A tryptophan, the last residue of its chain, borders a largely hydrophobic site on the target, a peptidoglycan binding-like domain-containing protein. The binder is a 124-residue nanobody, numbered sequentially along its chain. Every structure and binding outcome here comes from computation, not measurement.

Target: MVKKISSSPRKTAGRLVTFVTAGIAGTALVGLAPTASASPAPAAAPASASAYTCNYYWSGSYLYAGYSTTNTTNTKYGQTGNRVIEVQCLMTYWANRVGDSKFDPRGVDGQFGDNTRAAVVNAQKVCFSDPAEWDGEVGPKTWPCLRIW

Starting binder: QVQLQESGGGLVQAGGSLKLSCTASGLTSGTYLMGWFRQIARKKREFVASIKLFIGSTNYLDSVKGRFIISRDDAKNTLYLQMNSLKPEDTAVYYCAASSSIYFVTDEKDYDYWGQGTQVTVSS

In silico complex, binder last:
């Protein structure tokens, strides 16, 4: 199968498509002492807080973001770690590529919360007509749904 | 330059089966969904079934669910509709269609390419 959405360099040649924006950076602001307020104002301007950079690359027709290559391990609400970062990166890619914020997990922070779950449910509604598949969990059926473009 | 061509229609008695085929050529890489529609008389074409080309998930009109099975052979670029337990109300011209939508869409205006149609007549 040929992958097409190649407008973009799918091959970013193994390099990433870093999206970025928002820096994440987060929030850090601090200068110090509690200076929370001291620096934060600028940090409040960016869109969602993203603590991780998504390092997109293609392998065949599948998009990966550099944090997990699983296509089977169930990843769901309440979990944290690299598989969650992968899901959030894939959903961020969906939101940007489709141009619809309902796929946006509102940041890539490695914590599978309500926003990430809602984004996954919305992708599942695109991929599957059976409502039983819209459970917000990323298992063996949903991983390909999130990766194929 | 995309071309879709249906075949396999014909006359069959109620309760019988037919399998329709649609050979596709020239599909662009932006085609994500293919499906079948049917038209009775001069009415609007009615959605019957669709399949996502990459993921393989399917969607069906409620009245045919369980009787019709859409499938695709990627190596032959051919879409199929297996129609079982046919009823007289399934009589129609059946059309193959393709869409660039990533969503399951069911309105004929959301499909970009169409075949010429094949007649299916189910006699009582």
């Amino acid at each position: 199968m040929v992958k097409k959405i190649s407008s973009s360099p799918r091959k970013t040649a193994g390099r990433l498509v870093t999206f970025v924006t928002a820096g994440i950076a987060g929030t850090a602001l601090v200068g110090l002492a509690p200076t929370a307020s001291a620096s934060p104002a600028p940090a409040a301007a960016p869109a969602s807080a993203s603590a991780y950079t998504c390092n997109y690359y293609w392998s065949g027709s599948y998009l990966y973001a550099g944090y997990s290559t699983t296509n089977t391990t169930n990843t769901k609400y309440g979990q944290t770690g690299n598989r969650v970062i992968e899901v959030q990166c894939l959903m961020t890619y969906w939101a940007n590529r489709v141009g619809d914020s309902k796929f946006d997990p509102r940041g890539v922070d490695g914590q599978f919360g309500d926003n990430t779950r809602a984004a996954v449910v919305n992708a599942q509604k695109v991929c599957f007509s059976d409502p039983a598949e819209w459970d917000g969990e990323v298992g063996p059926k949903t991983w390909p749904c999130l990766r194929i473009w | 330059q995309v071309q879709l061509q249906e075949s396999g229609g014909g006359l069959v008695q109620a309760g019988g089966s037919l399998k329709l085929s649609c050979t596709a050529s020239g599909l662009t890489s932006g085609t994500y969904l293919m499906g079948w529609f049917r038209q009775i008389a001069r009415k609007k074409r009615e959605f019957v079934a669709s399949i996502k080309l990459f993921i393989g998930s399917t969607n069906y009109l409620d009245s045919v669910k369980g009787r019709f099975i859409i499938s695709r052979d990627d190596a032959k670029n051919t879409l199929y509709l297996q129609m079982n337990s046919l009823k007289p109300e399934d009589t129609a011209v059946y059309y193959c269609a393709a869409s660039s939508s990533i969503y399951f869409v069911t309105d004929e205006k959301d499909y970009d390419y169409w075949g010429q149609g094949t007649q299916v007549t189910v006699s009582s």

At the start, the binder's CDR2 loop lies along target Val126 to Ser129 and reaches Ile148, while CDR3 meets Val98, Val126, Phe128 and Ser129. Each mutant is made from, and compared with, the parent, meaning the best design so far. All changes are in the binder.

## Mutant 1

Is S29A with S57G predicted to harm binding? Yes, severely. Ser29 in CDR1 has no steady contact, but Ser57 in CDR2 hydrogen-bonds to the target's Cys127 backbone and touches Phe128. The mutant cannot be placed reliably. Glycine may loosen the loop, though neither change is isolated.

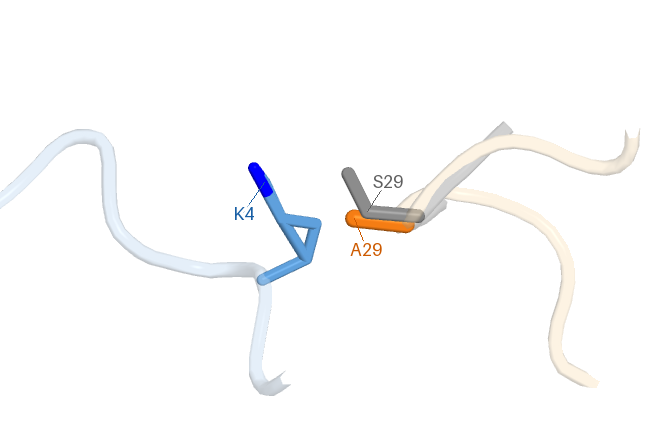
S29A overlaid on the parent's pose near target Lys4, with the old side chain gray, the new orange and target residues blue. Each close-up shows one of several predicted models, with close polar atoms joined by dashes; only those that persist from model to model count as bonds in the text.

## Mutant 2

Should D110E count as a predicted downgrade? No, it is an upgrade and becomes the parent. Neither acid holds a steady target contact from this CDR3 position. The binder shifts, with Ile55 gaining target Cys145 and Ile102 losing target Val98, so the benefit may be indirect.

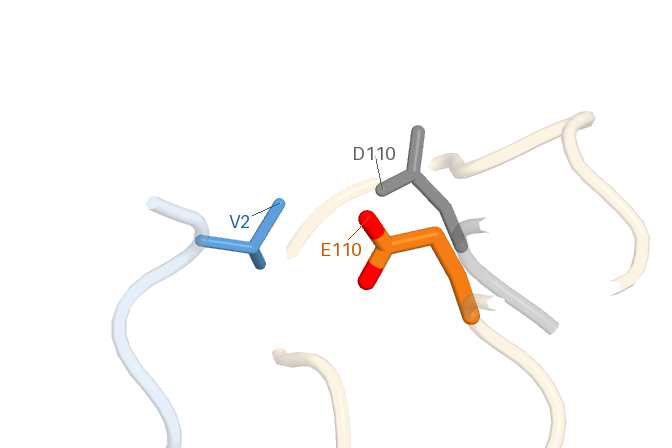
D110E with target Val2.

## Mutant 3

What happens to predicted binding with I102V and Y103I? It falls sharply. Both original CDR3 residues rest against target Val126, and the mutant has no dependable pose. Shortening one side chain and removing the other's ring may leave that valine poorly covered.

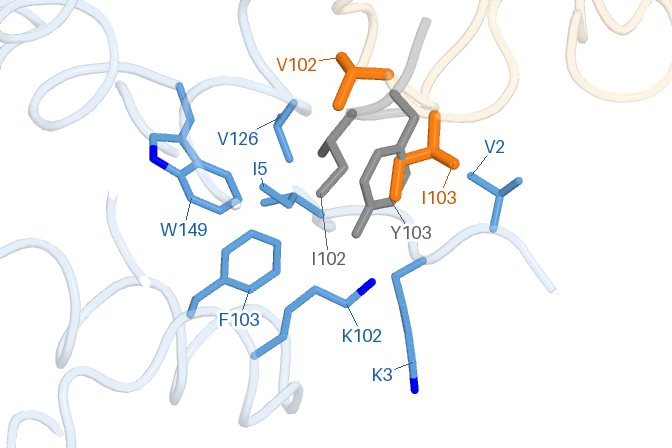
I102V and Y103I overlaid on the parent's pose near target Lys102, Phe103 and Val126.

## Mutant 4

Are S100H and F104E expected to make the binder stickier? No, far less sticky. In CDR3, Ser100 has no steady contact, while Phe104 lies against target Phe128 and Ser129. No convincing complex emerges. A charge probably suits that ring's place badly, but histidine could contribute too.

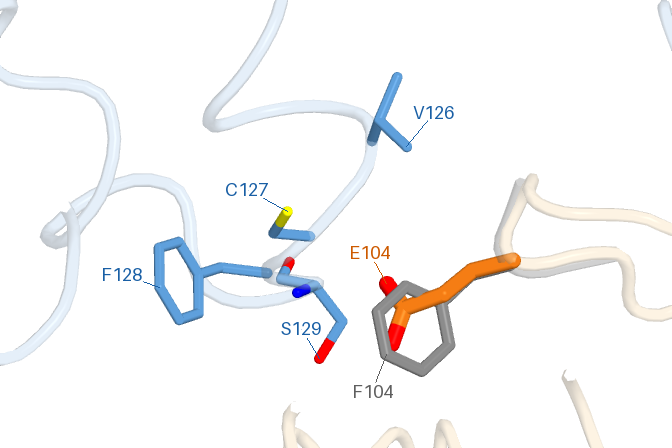
F104E overlaid on the parent's pose beside target Val126 to Ser129.

## Mutant 5

Does F54W with I102L raise, lower or preserve predicted binding? It lowers it greatly. In the parent, CDR2's Phe54 meets target Ile148 and Ile102 meets target Val126. Both replacements stay hydrophobic, yet the pose becomes uncertain, suggesting that shape matters at one or both positions.

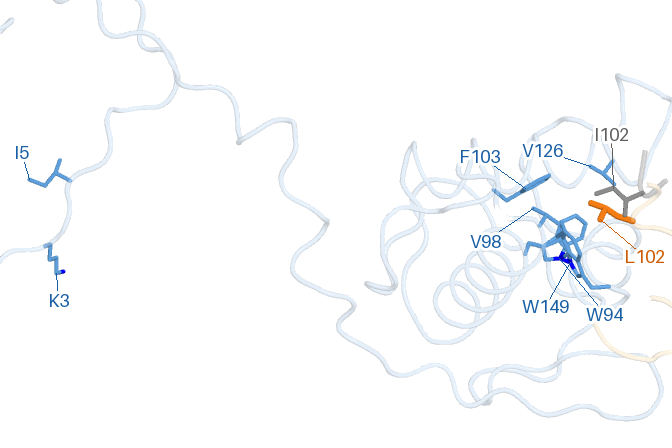
I102L near target Val98, Phe103 and Val126.

## Mutant 6

Are Y32K and S101V likely to harm modelled binding? Yes, badly. Neither Tyr32 in CDR1 nor Ser101 in CDR3 steadily touches the target, so lost contacts do not explain why the mutant finds no reliable position. One or both may support the loops' shape.

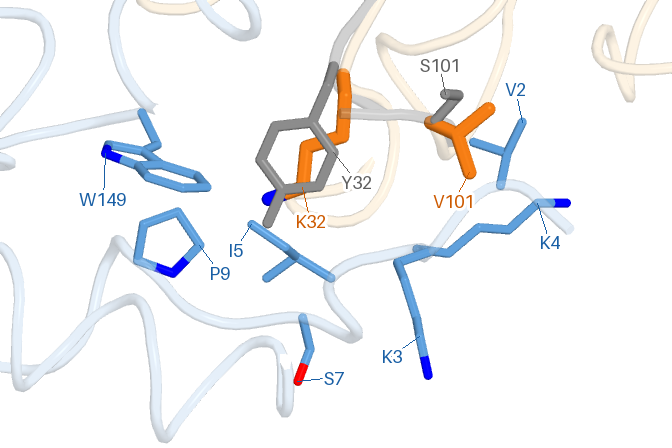
Y32K and S101V overlaid on the parent's pose near target Ile5, Ser7 and Trp149.

## Mutant 7

Is S57D with F104Q a predicted step down? Yes, a large one. Binder Ser57 bonds to the target's Cys127 backbone, and Phe104 covers target Phe128 and Ser129. The mutant's placement is unresolved. Aspartate cannot donate a hydrogen bond as serine can, and glutamine lacks the ring; either could matter.

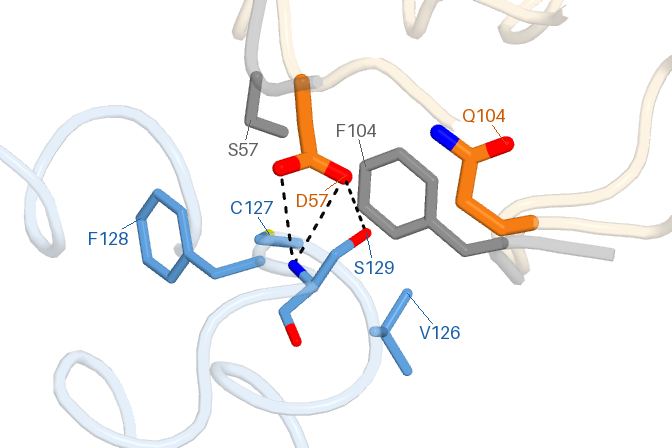
S57D and F104Q beside target Val126 to Ser129.

## Mutant 8

Where does predicted binding go with Y32F and D112Y? Steeply down. Neither Tyr32 nor CDR3's Asp112 has a steady target partner, and the mutant yields no trustworthy pose. The contacts offer no explanation.

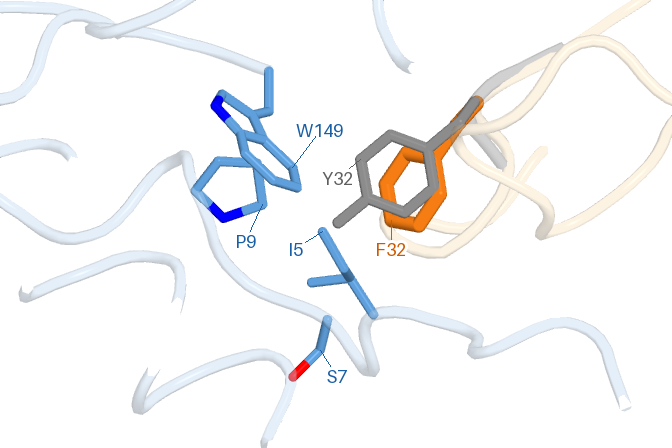
Y32F overlaid on the parent's pose near target Ile5, Ser7, Pro9 and Trp149.

## Mutant 9

Should S29F make the modelled binder stickier? No, it is about the same, and the parent stays. Ser29 has no steady partner, and the new ring only grazes target Val2. The pose shifts and binder Ile55 loses target Cys145, so the added bulk seems to buy little.

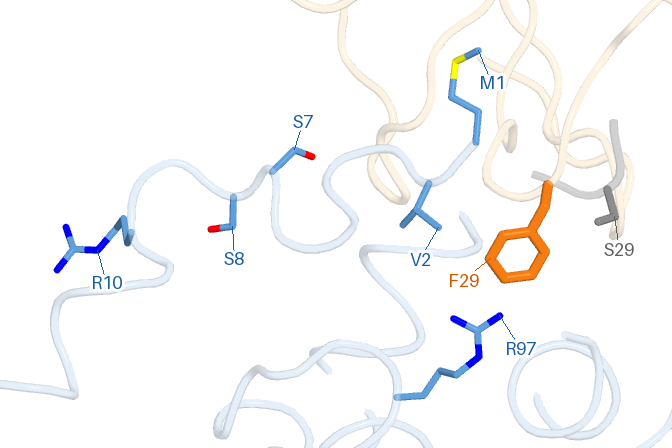
S29F near target Met1, Val2 and Arg10.

## Mutant 10

Does E110W raise, lower or preserve expected binding? It lowers it drastically. Glu110 has no steady target contact, yet tryptophan leaves the pose in doubt. Perhaps CDR3 needs an acid here, or lacks room for a large ring.

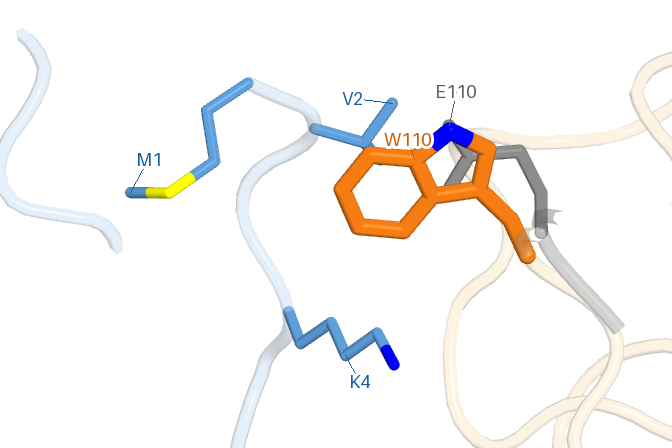
E110W overlaid on the parent's pose near target Met1, Val2 and Lys4.

## Mutant 11

Is I102F predicted to be harmful? Yes, very. Phenylalanine keeps isoleucine's contact with target Val126 and adds Val98, but the binder moves. The larger ring may displace the rest of the interface, so an extra contact need not mean a better fit.

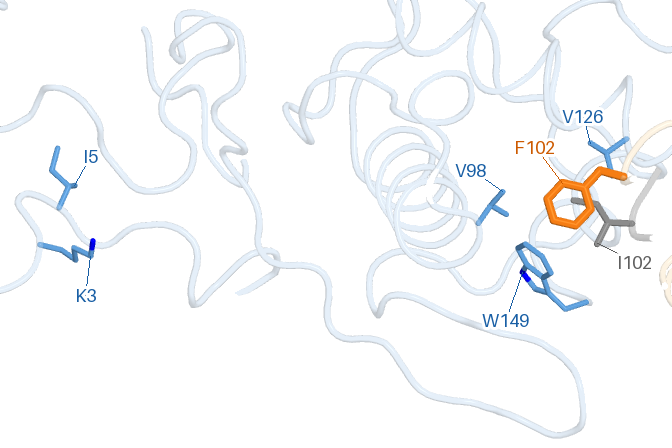
I102F near target Val98, Val126 and Trp149.

## Mutant 12

Would Y103L be a computed downgrade? Yes, a major one. Tyr103 leans on target Val126, whereas the leucine mutant has no credible placement. Hydrophobicity alone appears insufficient here.

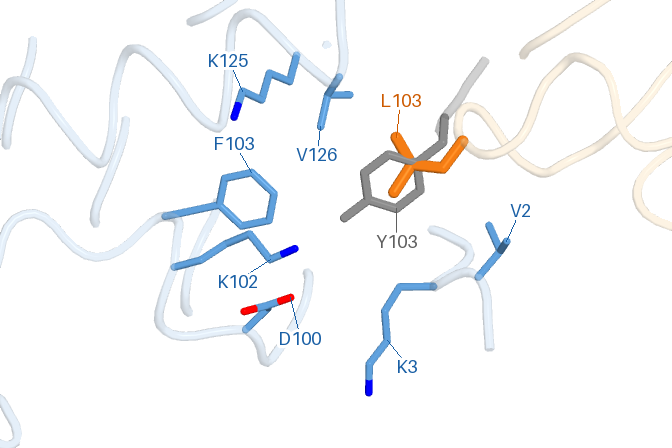
Y103L overlaid on the parent's pose near target Lys102, Lys125 and Val126.

## Mutant 13

What do S29D and F54R do to predicted binding? It increases, and this mutant becomes the parent. Asp29, like serine, has no steady contact. Where Phe54 only touches target Ile148, Arg54 lies against Ile148 and Trp149 and hydrogen-bonds to both backbones. Binder Ile55 also gains target Phe128.

Arginine's long stem and donor-rich tip plausibly suit this exposed chain end, although the two changes are not tested separately.

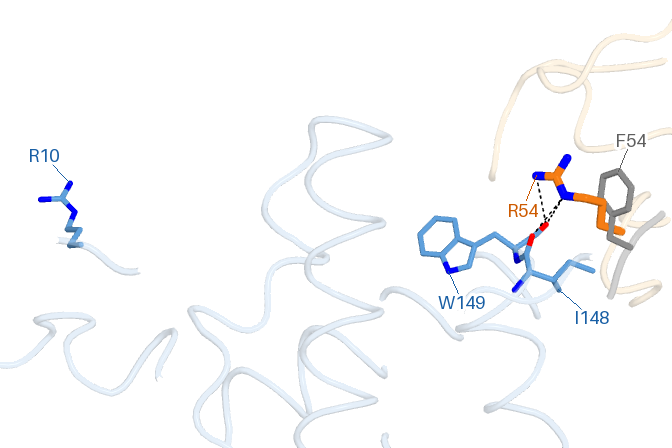
F54R with target Arg10, Ile148 and Trp149.

## Mutant 14

Is Y103H expected to add stickiness? No, it makes little difference, and the parent is kept. Tyrosine's contact with target Val126 gives way to light brushes with Val126 and Lys102, while binder Ile102 regains target Val98. Since leucine fares so poorly, a flat ring with a polar group may be what fits.

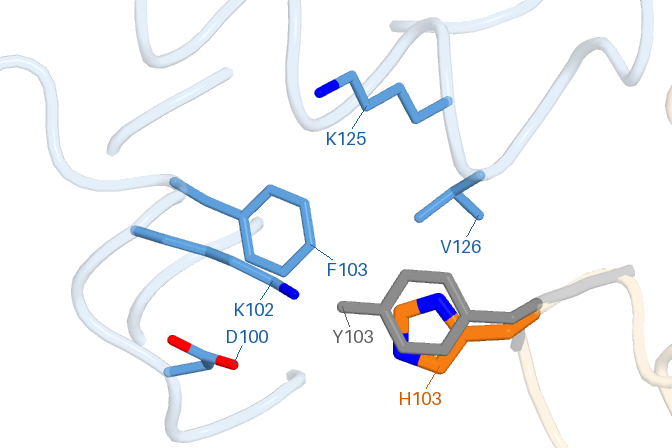
Y103H near target Asp100, Lys102 and Val126.

## Mutant 15

Does T58N with Y103F raise, lower or preserve modelled binding? It lowers it substantially. CDR2's Asn58 keeps threonine's backbone hydrogen bond to target Ser129, and Phe103 still meets target Val126. However, the pose shifts and binder Ile55 loses target Phe128 and Cys145. Either the missing tyrosine hydroxyl or the replaced threonine could be responsible.

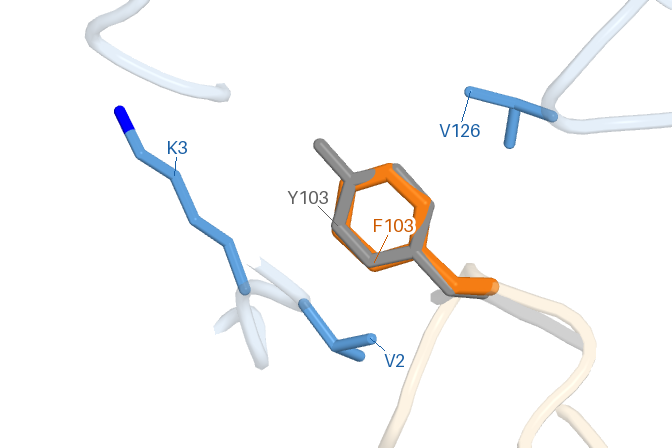
Y103F near target Val2, Lys3 and Val126, with the parent laid onto the new pose.

## Mutant 16

Is F104E alone predicted to hurt binding? Yes, heavily. In this parent, Phe104 spans target Cys127, Phe128 and Ser129, and with glutamate no reliable complex is found. This change needs no partner to do its damage, probably because it puts a charge against a mostly nonpolar patch.

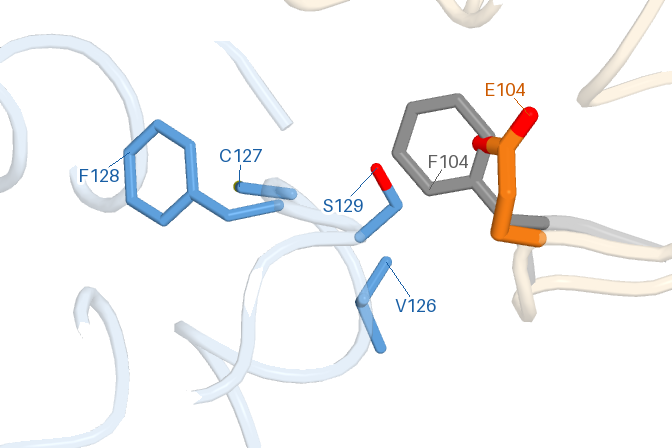
F104E beside target Val126 to Ser129.

## Mutant 17

Do K52D and S57I amount to a predicted downgrade? Yes, a steep one. CDR2's Lys52 and Ser57 hydrogen-bond to the target backbone at Val126 and Cys127, respectively. Neither new side chain can donate such a bond, which may explain the uncertain pose, though their shares are unknown.

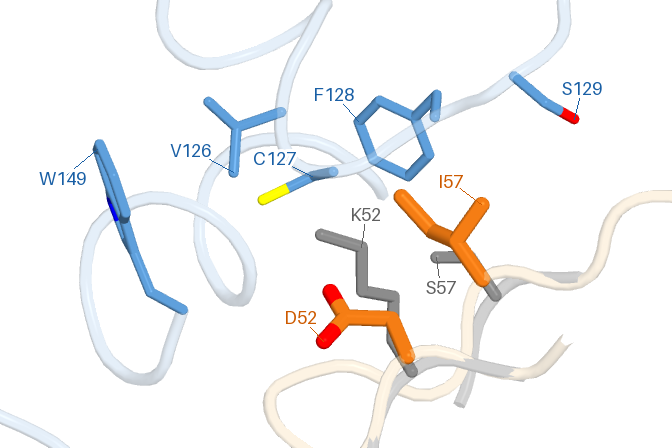
K52D and S57I overlaid on the parent's pose near target Val126 to Ser129.

## Mutant 18

How does predicted binding respond to N59Q? It stays about level, and the parent remains. The longer CDR2 amide touches target Ser129 just as asparagine does, while binder Ile55 loses target Phe128. The extra length seems tolerated but brings no gain.

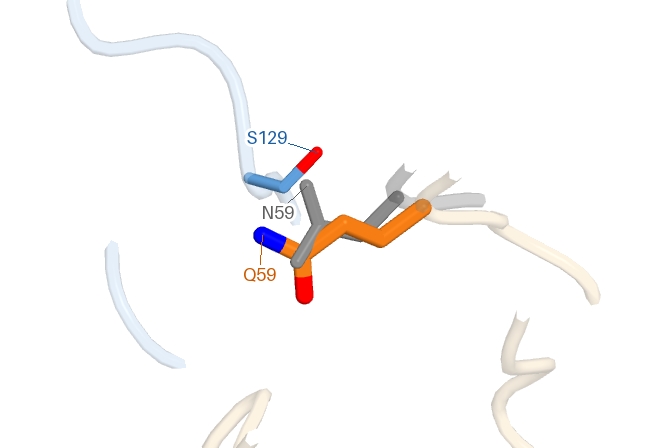
N59Q with target Ser129.

## The resulting design

The best design is mutant 13, carrying S29D, F54R and D110E. Its predicted binding is far better than the start's, with moderate confidence in the modelled interface.

Final binder: QVQLQESGGGLVQAGGSLKLSCTASGLTDGTYLMGWFRQIARKKREFVASIKLRIGSTNYLDSVKGRFIISRDDAKNTLYLQMNSLKPEDTAVYYCAASSSIYFVTDEKEYDYWGQGTQVTVSS

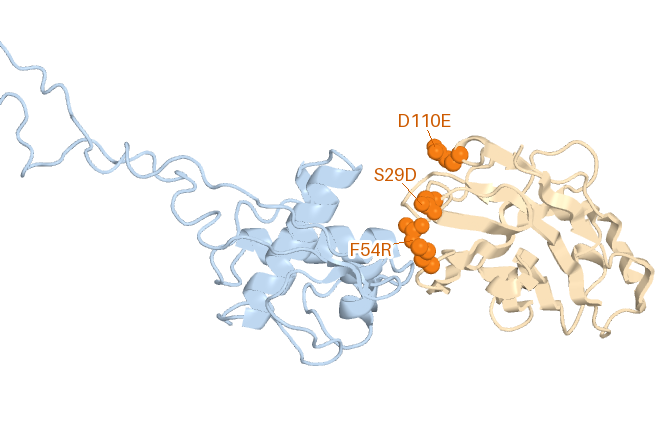
The final complex, with the target pale blue, the binder pale orange and side chains differing from the start as orange spheres.

## What this target wants

The predictions favor a binder that hydrogen-bonds to the target's exposed backbone and covers the nonpolar side chains nearby. In CDR2, that means donors at Lys52 and Ser57 for target Val126 and Cys127, and a long donor, Arg54, for Ile148 and Trp149. Hydrophobic Ile55 fits among target Cys127, Phe128, Cys145 and Ile148. Target Ser129 takes a backbone bond from Thr58 and accepts either amide at binder position 59.

In CDR3, they favor Ile102 against target Phe103 and Val126, tyrosine or histidine at position 103 beside Val126, and the nonpolar ring of Phe104 over target Cys127 to Ser129. Glutamate is preferred at binder position 110, despite making no steady contact.

The clearest changes to avoid are I102F, Y103L, F104E and E110W, each predicted to be very damaging alone. Replacing binder Tyr32, Lys52 or Ser57 also looks risky, though that evidence comes only from paired changes.